The starting design is a nanobody that sits against the strands of a DUF177 domain-containing protein from Helicobacter.

Target sequence: MRIEFRKITEKPKQIHLIYDNKQSEIMLENEYIELQGEIMRQDSKLVIFRGSIKGNLELICSLSGNEFDAKIDESLVLYFSDGIWESQSQSKAINSLDVIEFFDGFIDFDFVLTSELESIRLDYNIKE

Starting nanobody: QVQLQESGGGLVQAGGSLRLSCAASGYTIRGRAVGWYRQAPGKEREFVAAIHVGDFISYADSVKGRFTISRDNAKNTVYLQMNSLKPEDTAVYYCAASDEDDNVFDYWGQGTQVTVSS

Predicted complex (target, then binder):
């Protein structure tokens, strides 16, 4: 799943991506995540995604260590750079840890969604 | 020339049903991401339902169990069956479709108004 940086303009576009066991070797058959929102260009190199990440994942409870099924529904803002990102004043809501750099003219959403999945799995998760 | 044309909107009482249609021309919907979005006055456009590449179907939580998206590839048409309508469903409903298999909705219809009275 890839989107060309050149396709993205300052006019917001709707995207809706699904990542499940068919696209990922690290996901269980009952797991999925979906990324839904708007993508738009912020400047010549920088693209913003604003939306949500939703899904169903098997997580590890940080208190008990037991597996549990979790429904994910979180707001998400992501920044993508076409090449090396260096700080600019117009991007004041951004720090270097939040910018994902790509070097072949495409945003690789397999990489993005894999990275978000691993972040969620490594986070502090509590079974309710 | 890609054109998406919605129809089937209108005024309906709460608890009622409507079926929206989106006829595509200059564009083949088979194998593409297609969907429905809606926008109420003063609000941002929100996702309603989609058939993704690979035929996975997703719904907004607010419409799950009440709305059903489908497509007829032979008629090149996308449908939204809306049951148990609520006043909160009042909006302009837009059909959307991807240009390629990348799930970016590049093509949009003009919209059809759905008004649900209490």
């Amino acid at each position: 799943m890839r989107i060309e940086f050149r396709k993205i303009t300052e006019k917001p576009k709707q995207i809706h991506l699904i990542y499940d066991n068919k696209q990922s070797e690290i996901m269980l058959e009952n797991e999925y995540i979906e990324l839904q929102g708007e993508i738009m260009r912020q400047d010549s190199k920088l693209v913003i995604f604003r939306g949500s990440i939703k899904g169903n994942l098997e997580l590890i409870c940080s208190l008990s260590g037991n597996e549990f099924d979790a429904k994910i529904d979180e707001s998400l803002v992501l920044y993508f750079s076409d090449g090396i990102w260096e700080s600019q004043s117009q991007s004041k809501a951004i720090n270097s840890l939040d910018v994902i750099e790509f070097f072949d003219g495409f945003i690789d959403f397999d990489f993005v969604l894999t990275s978000e999945l691993e972040s969620i799995r490594l986070d502090y998760n509590i079974k309710e | 020339q890609v054109q998406l044309q919605e129809s089937g909107g209108g005024l309906v009482q709460a608890g009622g049903s409507l079926r929206l249609s989106c006829a595509a021309s200059g564009y083949t919907i088979r194998g593409r991401a297609v969907g429905w979005y809606r926008q109420a006055p003063g609000k941002e456009r929100e996702f309603v339902a989609a058939i993704h590449v690979g035929d996975f179907i997703s719904y907004a939580d607010s419409v799950k169990g009440r709305f059903t998206i489908s497509r007829d590839n032979a008629k090149n048409t996308v449908y939204l069956q809306m049951n148990s309508l609520k006043p909160e469903d009042t909006a302009v409903y837009y059909c959307a479709a991807s240009d390629e298999d990348d799930n970016v909705f590049d093509y949009w219809g003009q919209g059809t108004q759905v008004t649900v009275s209490s």

The binder's CDR3 loop pairs backbone to backbone with target Gln14 and His16, and its aspartates meet target Lys7, in a helix, and Lys13. CDR2 rests on target His16 and Ile18, while binder framework residues Tyr37, Phe47 and Trp108 add packing. Numbering is sequential along each chain and follows no antibody scheme. All structures and effects here come from computational prediction of the interface, not from measurement.

## Step 1: Position 105

What does Phe105→Val in the binder's CDR3 do?

Result: Computed binding goes down. Phe105 packs against target Gln14 and shares a backbone hydrogen bond with it. With valine, the binder cannot be placed reliably, which suggests that a small branched side chain is a poor substitute for the ring.

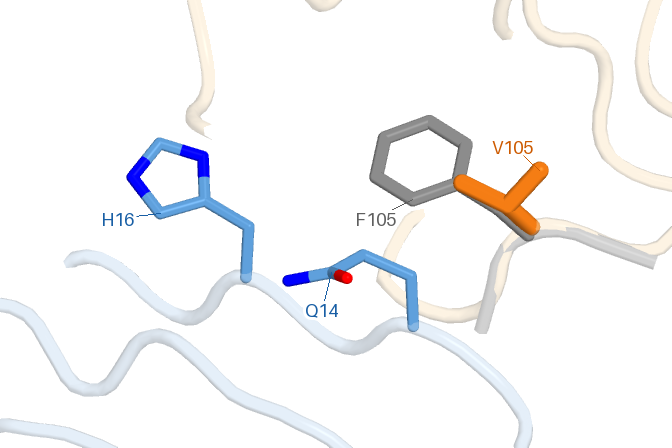
Phe105→Val near target Gln14 and His16, with the old side chain gray, the new one orange and target residues blue. Dashes in these pictures mark polar contacts in a single prediction; the text follows the consensus of the predictions, so the two can differ.

## Step 2: Positions 58 and 106

How does the binder fare with Ser58→Gly + Asp106→Asn?

Result: Predicted affinity falls. Ser58 in CDR2 only grazes target His16 and Glu34, whereas Asp106 in CDR3 forms salt bridges with target Lys7 and Lys13. The variant's position is uncertain. Losing the charge is a plausible cause, although glycine could also loosen CDR2.

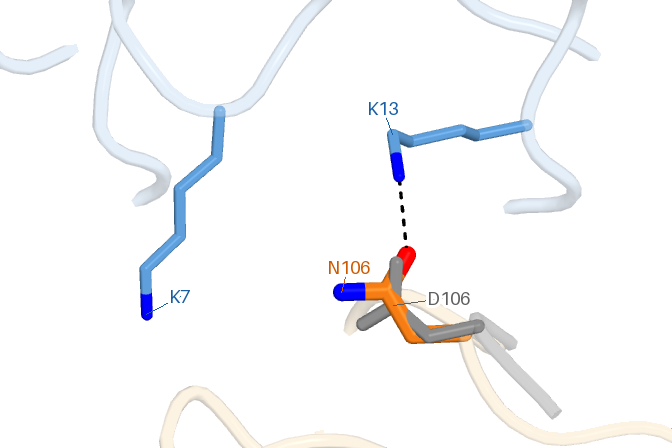
Asp106→Asn beside target Lys7 and Lys13.

## Step 3: Position 105

What follows from Phe105→His, which exchanges one ring for another?

Result: The mutation is predicted to impair binding. No dependable arrangement emerges to show whether the contacts with target Gln14 survive. Histidine is smaller and more polar than phenylalanine, so aromatic character alone appears insufficient here.

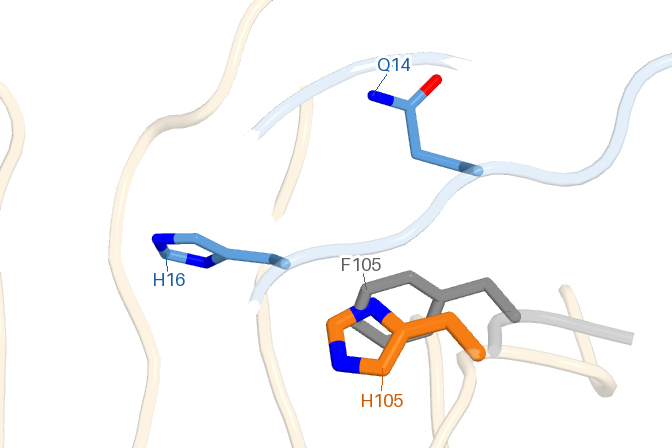
Phe105→His with target Gln14 and His16.

## Step 4: Position 56

What happens when Phe56→Trp enlarges a ring in CDR2?

Result: Computed binding is about the same, and the starting design is retained. Either ring lies against target Ile18, so the added bulk seems to offer little. Elsewhere, binder Phe105 stops packing against target Gln14, a hint that this contact is not the whole of its role.

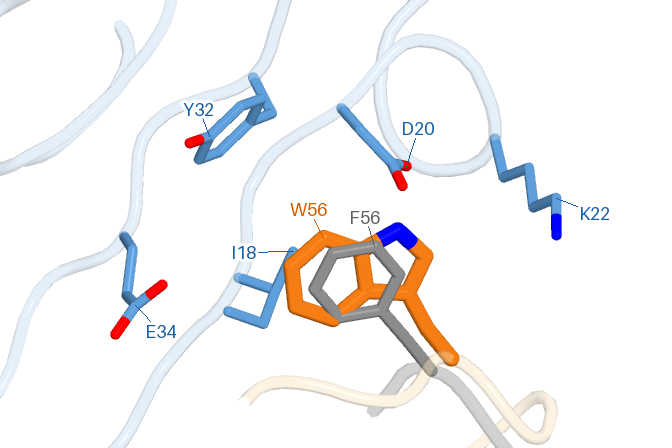
Phe56→Trp among target Ile18, Asp20, Lys22, Tyr32 and Glu34.

## Step 5: Position 56

How does a positive charge at the same site, Phe56→Arg, affect the design?

Result: Predicted affinity rises, making this the best design so far. Arginine keeps the contact with target Ile18 and adds a salt bridge to target Asp20. Its long hydrocarbon stem probably stands in for the ring while its charged tip reaches the acid.

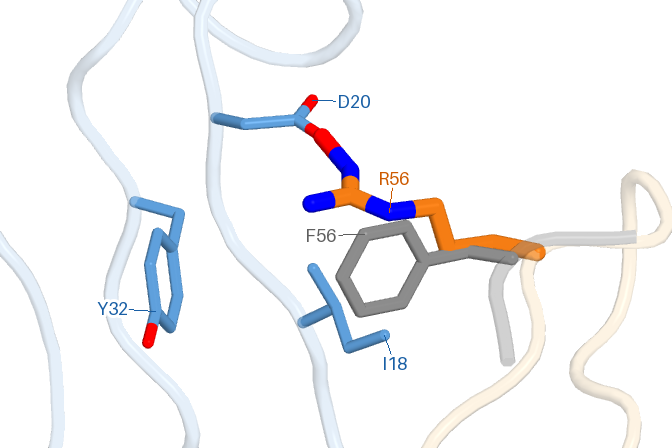
Phe56→Arg near target Ile18, Asp20 and Tyr32.

## Step 6: Positions 52 and 56

What is the effect of His52→Leu + Arg56→Asp, both in CDR2?

Result: Computed binding goes up, and both mutations are carried forward. Leu52 gives up histidine's hydrogen bond to the backbone of target His16 but still packs against His16 and Ile18, a surface suited to a nonpolar side chain. Asp56 trades arginine's contacts for a salt bridge to target Lys22, despite lying near the negative target Asp20. Binder Ser58 also gains a hydrogen bond and packing with target His16. Neither mutation can be credited separately.

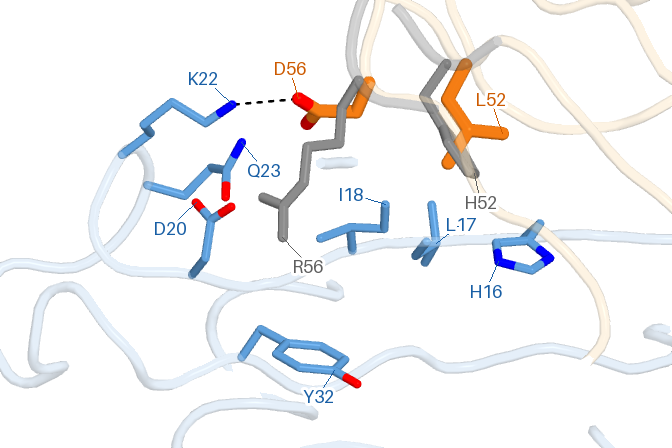
His52→Leu + Arg56→Asp facing target His16, Ile18, Asp20 and Lys22.

## Step 7: Positions 104 and 105

How does the binder respond to Val104→Ile + Phe105→Asn in CDR3?

Result: Predicted affinity falls sharply. Val104 nestles among target Ile3, Lys7, Lys13 and Ile15, next to where Phe105 meets target Gln14. The variant has no trustworthy placement. The earlier changes at position 105 cast suspicion on the small, polar asparagine, though this pair cannot establish that.

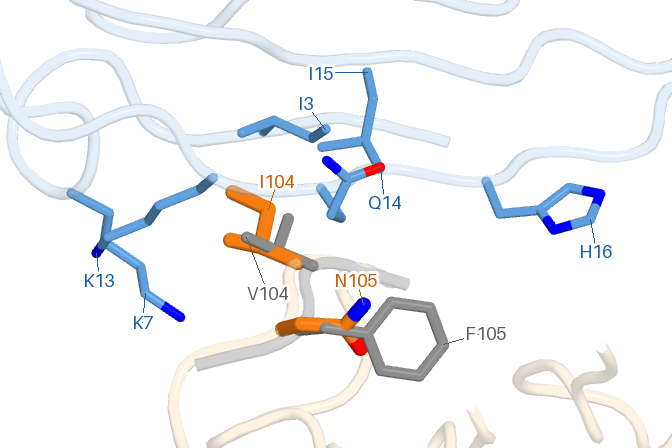
Val104→Ile + Phe105→Asn with target Ile3, Lys7 and Lys13 through His16.

## Step 8: Positions 56 and 102

What comes of removing two negative charges with Asp56→Asn + Asp102→Ser?

Result: Computed binding goes down steeply. Asn56 loses the salt bridge to target Lys22 and merely brushes the surface. In CDR3, Ser102 touches target Met1 in place of a bridge to Lys7. Binder Val104 and Asp106 also lose target Lys7, and Ser58 no longer packs against target His16. The cost may reflect this wider loosening as well as the missing charges.

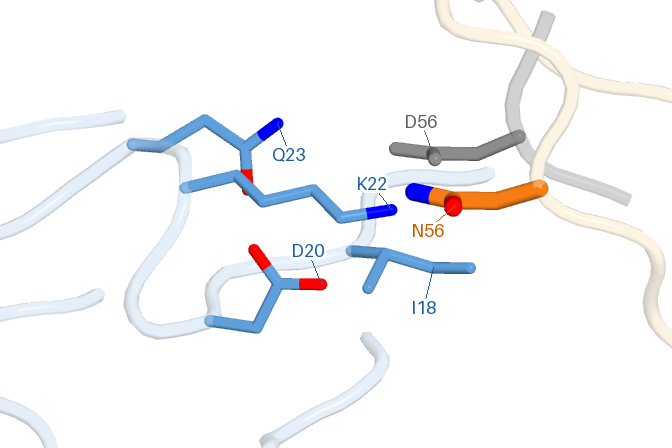
Asp56→Asn near target Ile18, Asp20, Lys22 and Gln23.

## Step 9: Positions 52 and 104

What do the nonpolar swaps Leu52→Val + Val104→Ile do?

Result: Predicted affinity holds roughly steady, and neither is adopted. Val52 covers target His16 and Ile18 as leucine does. Ile104 retains target Ile3, Lys13 and Ile15 but loses Lys7. Both sites seem to tolerate modest size changes, which further implicates Asn105 in step 7.

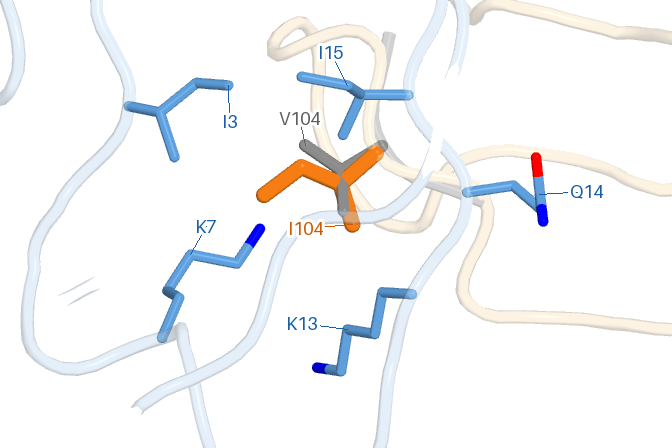
Val104→Ile among target Ile3, Lys7, Lys13, Gln14 and Ile15.

## Step 10: Positions 103 and 105

How does Asn103→Ile + Phe105→Thr, in the paired stretch of CDR3, turn out?

Result: The pair is predicted to impair binding greatly. Ile103 keeps asparagine's contact with target Leu17 and adds target Met1 and Phe109, but the backbone hydrogen bond to target His16 disappears, as do binder Ser58's contacts there. Thr105 preserves both interactions with target Gln14. The extra packing apparently cannot offset disrupted backbone pairing, the missing ring, or both.

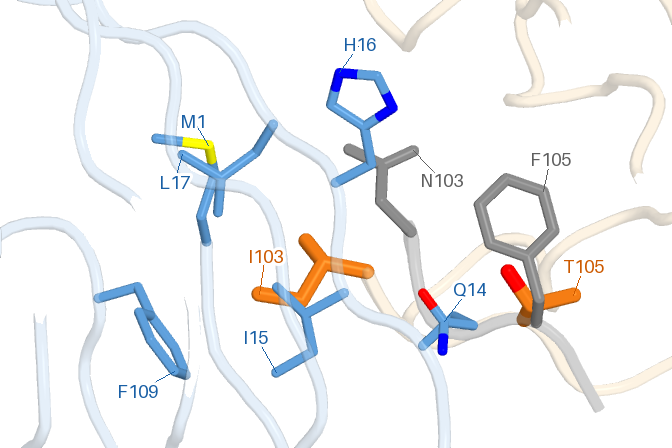
Asn103→Ile + Phe105→Thr with target Met1, Gln14, His16, Leu17 and Phe109.

## Step 11: Positions 100 and 103

What happens with Glu100→Pro + Asn103→Tyr in CDR3?

Result: The pair is predicted to improve binding and becomes part of the best design so far. Tyr103 keeps the backbone bond to target His16 and extends its packing from target Leu17 to Met1 and Ile3, a nonpolar patch that suits a broad ring. Glu100 only skims target Lys7, and Pro100 makes no lasting contact, though it might stiffen the loop. Binder Asp61 and Asp99 gain salt bridges to target Lys54 and Lys7, respectively, while binder Ser58 lets go of target His16. Either mutation may contribute.

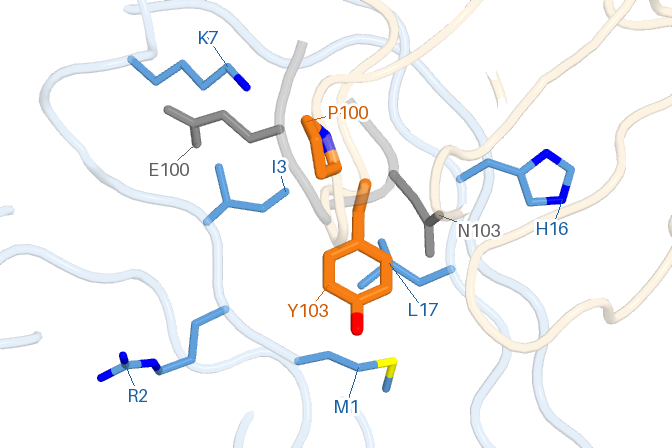
Glu100→Pro + Asn103→Tyr near target Met1, Ile3, Lys7, His16 and Leu17.

## Step 12: Positions 99 and 103

With Pro100 in place, what does Asp99→Glu + Tyr103→Asn do?

Result: Predicted affinity falls a long way. Glu99 carries the same charge on a longer side chain, yet the bridge from this CDR3 position to target Lys7 is lost. Asn103 holds on to target His16 and Leu17 but leaves Met1 and Ile3. Both losses could matter, and a renewed hydrogen bond from binder Ser58 to target His16 does not make up for them.

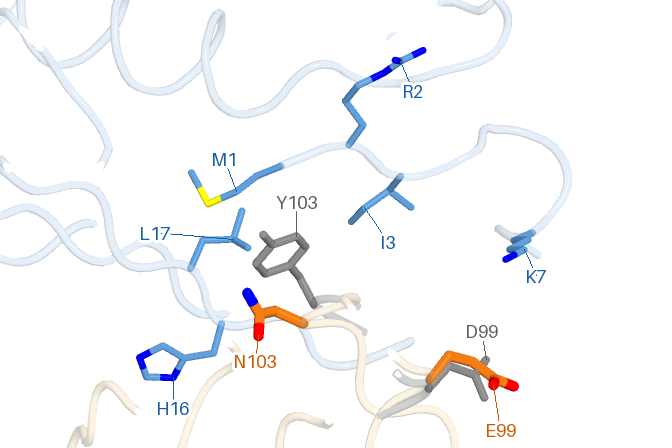
Asp99→Glu + Tyr103→Asn beside target Met1, Ile3, Lys7, His16 and Leu17.

## Step 13: Positions 56 and 103

How does Asp56→Arg + Tyr103→Asn compare with the best design so far?

Result: Computed binding goes down. Position 56 touches target Ile18 either way and switches its salt bridge from target Lys22 to Asp20. Asn103 retains only target Leu17, losing Met1, Ile3 and the backbone bond to His16. Removing tyrosine is the likelier cause, though it is not tested alone.

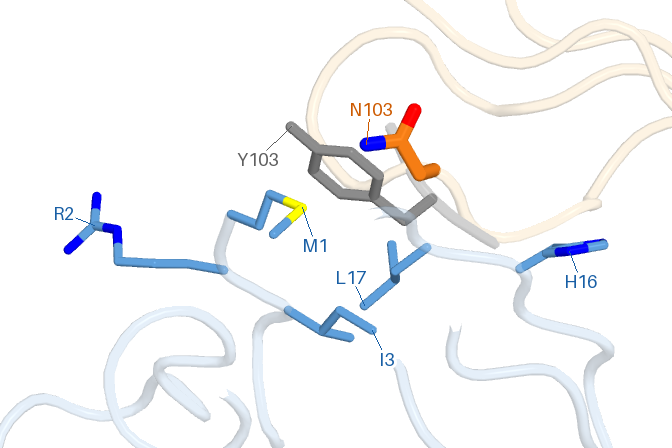
Tyr103→Asn with target Met1, Arg2, Ile3, His16 and Leu17.

## Step 14: Positions 99 and 102

What follows when Asp99→Gly + Asp102→Gly removes two acids from CDR3?

Result: Computed binding is essentially unchanged, and the glycines are not kept. Both aspartates form salt bridges with target Lys7, whereas neither glycine makes a persistent contact. Binder Asp101 now pairs with that lysine, suggesting that the loop's acids can cover for one another.

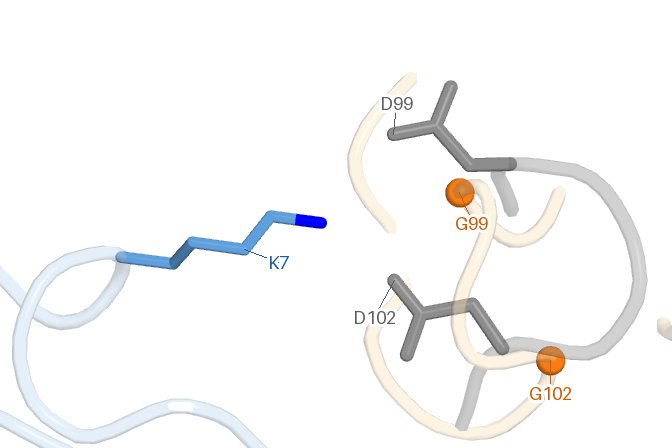
Asp99→Gly + Asp102→Gly near target Lys7.

## Step 15: Positions 103 and 105

What is the effect of Tyr103→Ser + Phe105→His?

Result: Predicted affinity falls heavily, and the complex cannot be modelled with confidence. Serine is presumably too short to span target Met1, Ile3 and Leu17 as tyrosine does. Histidine in place of the ring at target Gln14 is already unfavorable alone in step 3, so both mutations may share the cost.

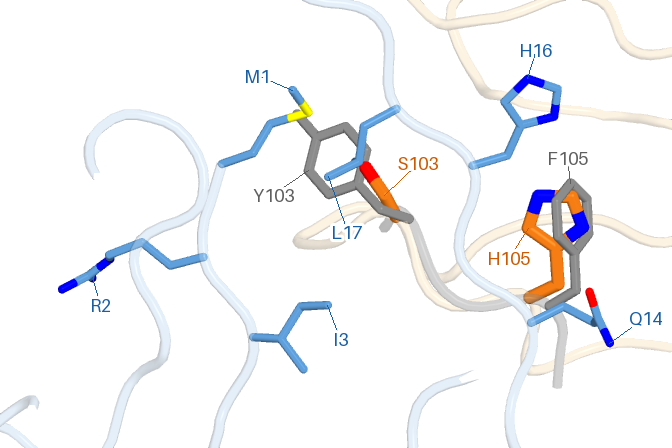
Tyr103→Ser + Phe105→His facing target Met1, Ile3, Gln14, His16 and Leu17.

## Step 16: Position 105

How does the design fare with Phe105→Ser alone?

Result: This mutation is predicted to impair binding severely. Phenylalanine's packing and backbone bond with target Gln14 give way to an uncertain placement. Serine has the same backbone groups, so the large nonpolar side chain probably helps hold this stretch of CDR3 in position.

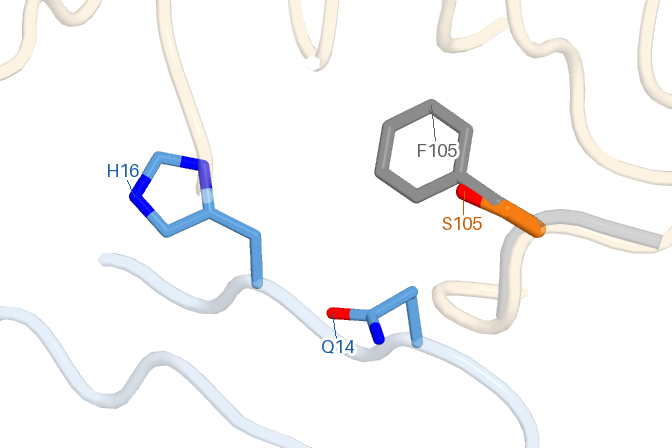
Phe105→Ser beside target Gln14 and His16.

## The final design and what the target wants

The best design overall comes from step 11 and differs from the start by His52→Leu + Phe56→Asp + Glu100→Pro + Asn103→Tyr. Its predicted binding is far better than the starting design's, and its interface is modelled with confidence.

Final nanobody: QVQLQESGGGLVQAGGSLRLSCAASGYTIRGRAVGWYRQAPGKEREFVAAILVGDDISYADSVKGRFTISRDNAKNTVYLQMNSLKPEDTAVYYCAASDPDDYVFDYWGQGTQVTVSS

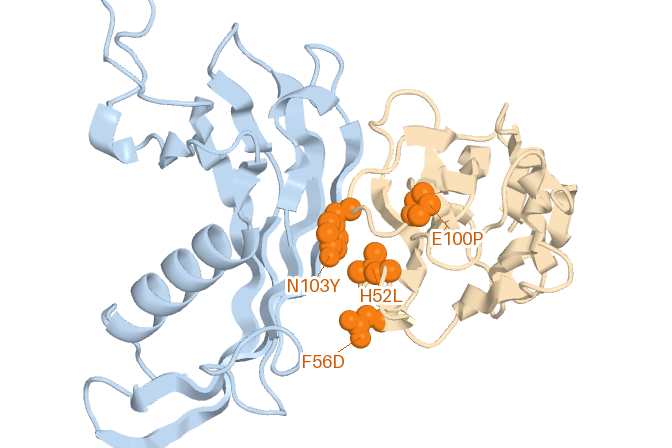
The whole final complex, with the target pale blue, the binder pale orange and the side chains that differ from the start as orange spheres.

The predictions favor a CDR3 whose backbone pairs with target Gln14 and His16, flanked by framework Tyr37, Phe47 and Trp108. The clearest preference is for phenylalanine at binder position 105, where valine, histidine and serine each lower computed binding. Paired mutations also support tyrosine at 103, across target Met1, Ile3 and Leu17, and a branched nonpolar residue at 104, against target Ile3 and Ile15.

In CDR2, the predictions accept leucine or valine at 52 and favor a side chain at 56 that finds an opposite charge, either target Asp20 or Lys22. They also favor acids facing target Lys7 and Lys13. Binder Asp106 reaches both, while Asp99 and Asp102 appear dispensable if a neighbor takes over. The changes to avoid are smaller or more polar replacements for Phe105, small polar replacements for Tyr103, disruption of the backbone pairing, and loss of salt bridges with nothing to replace them.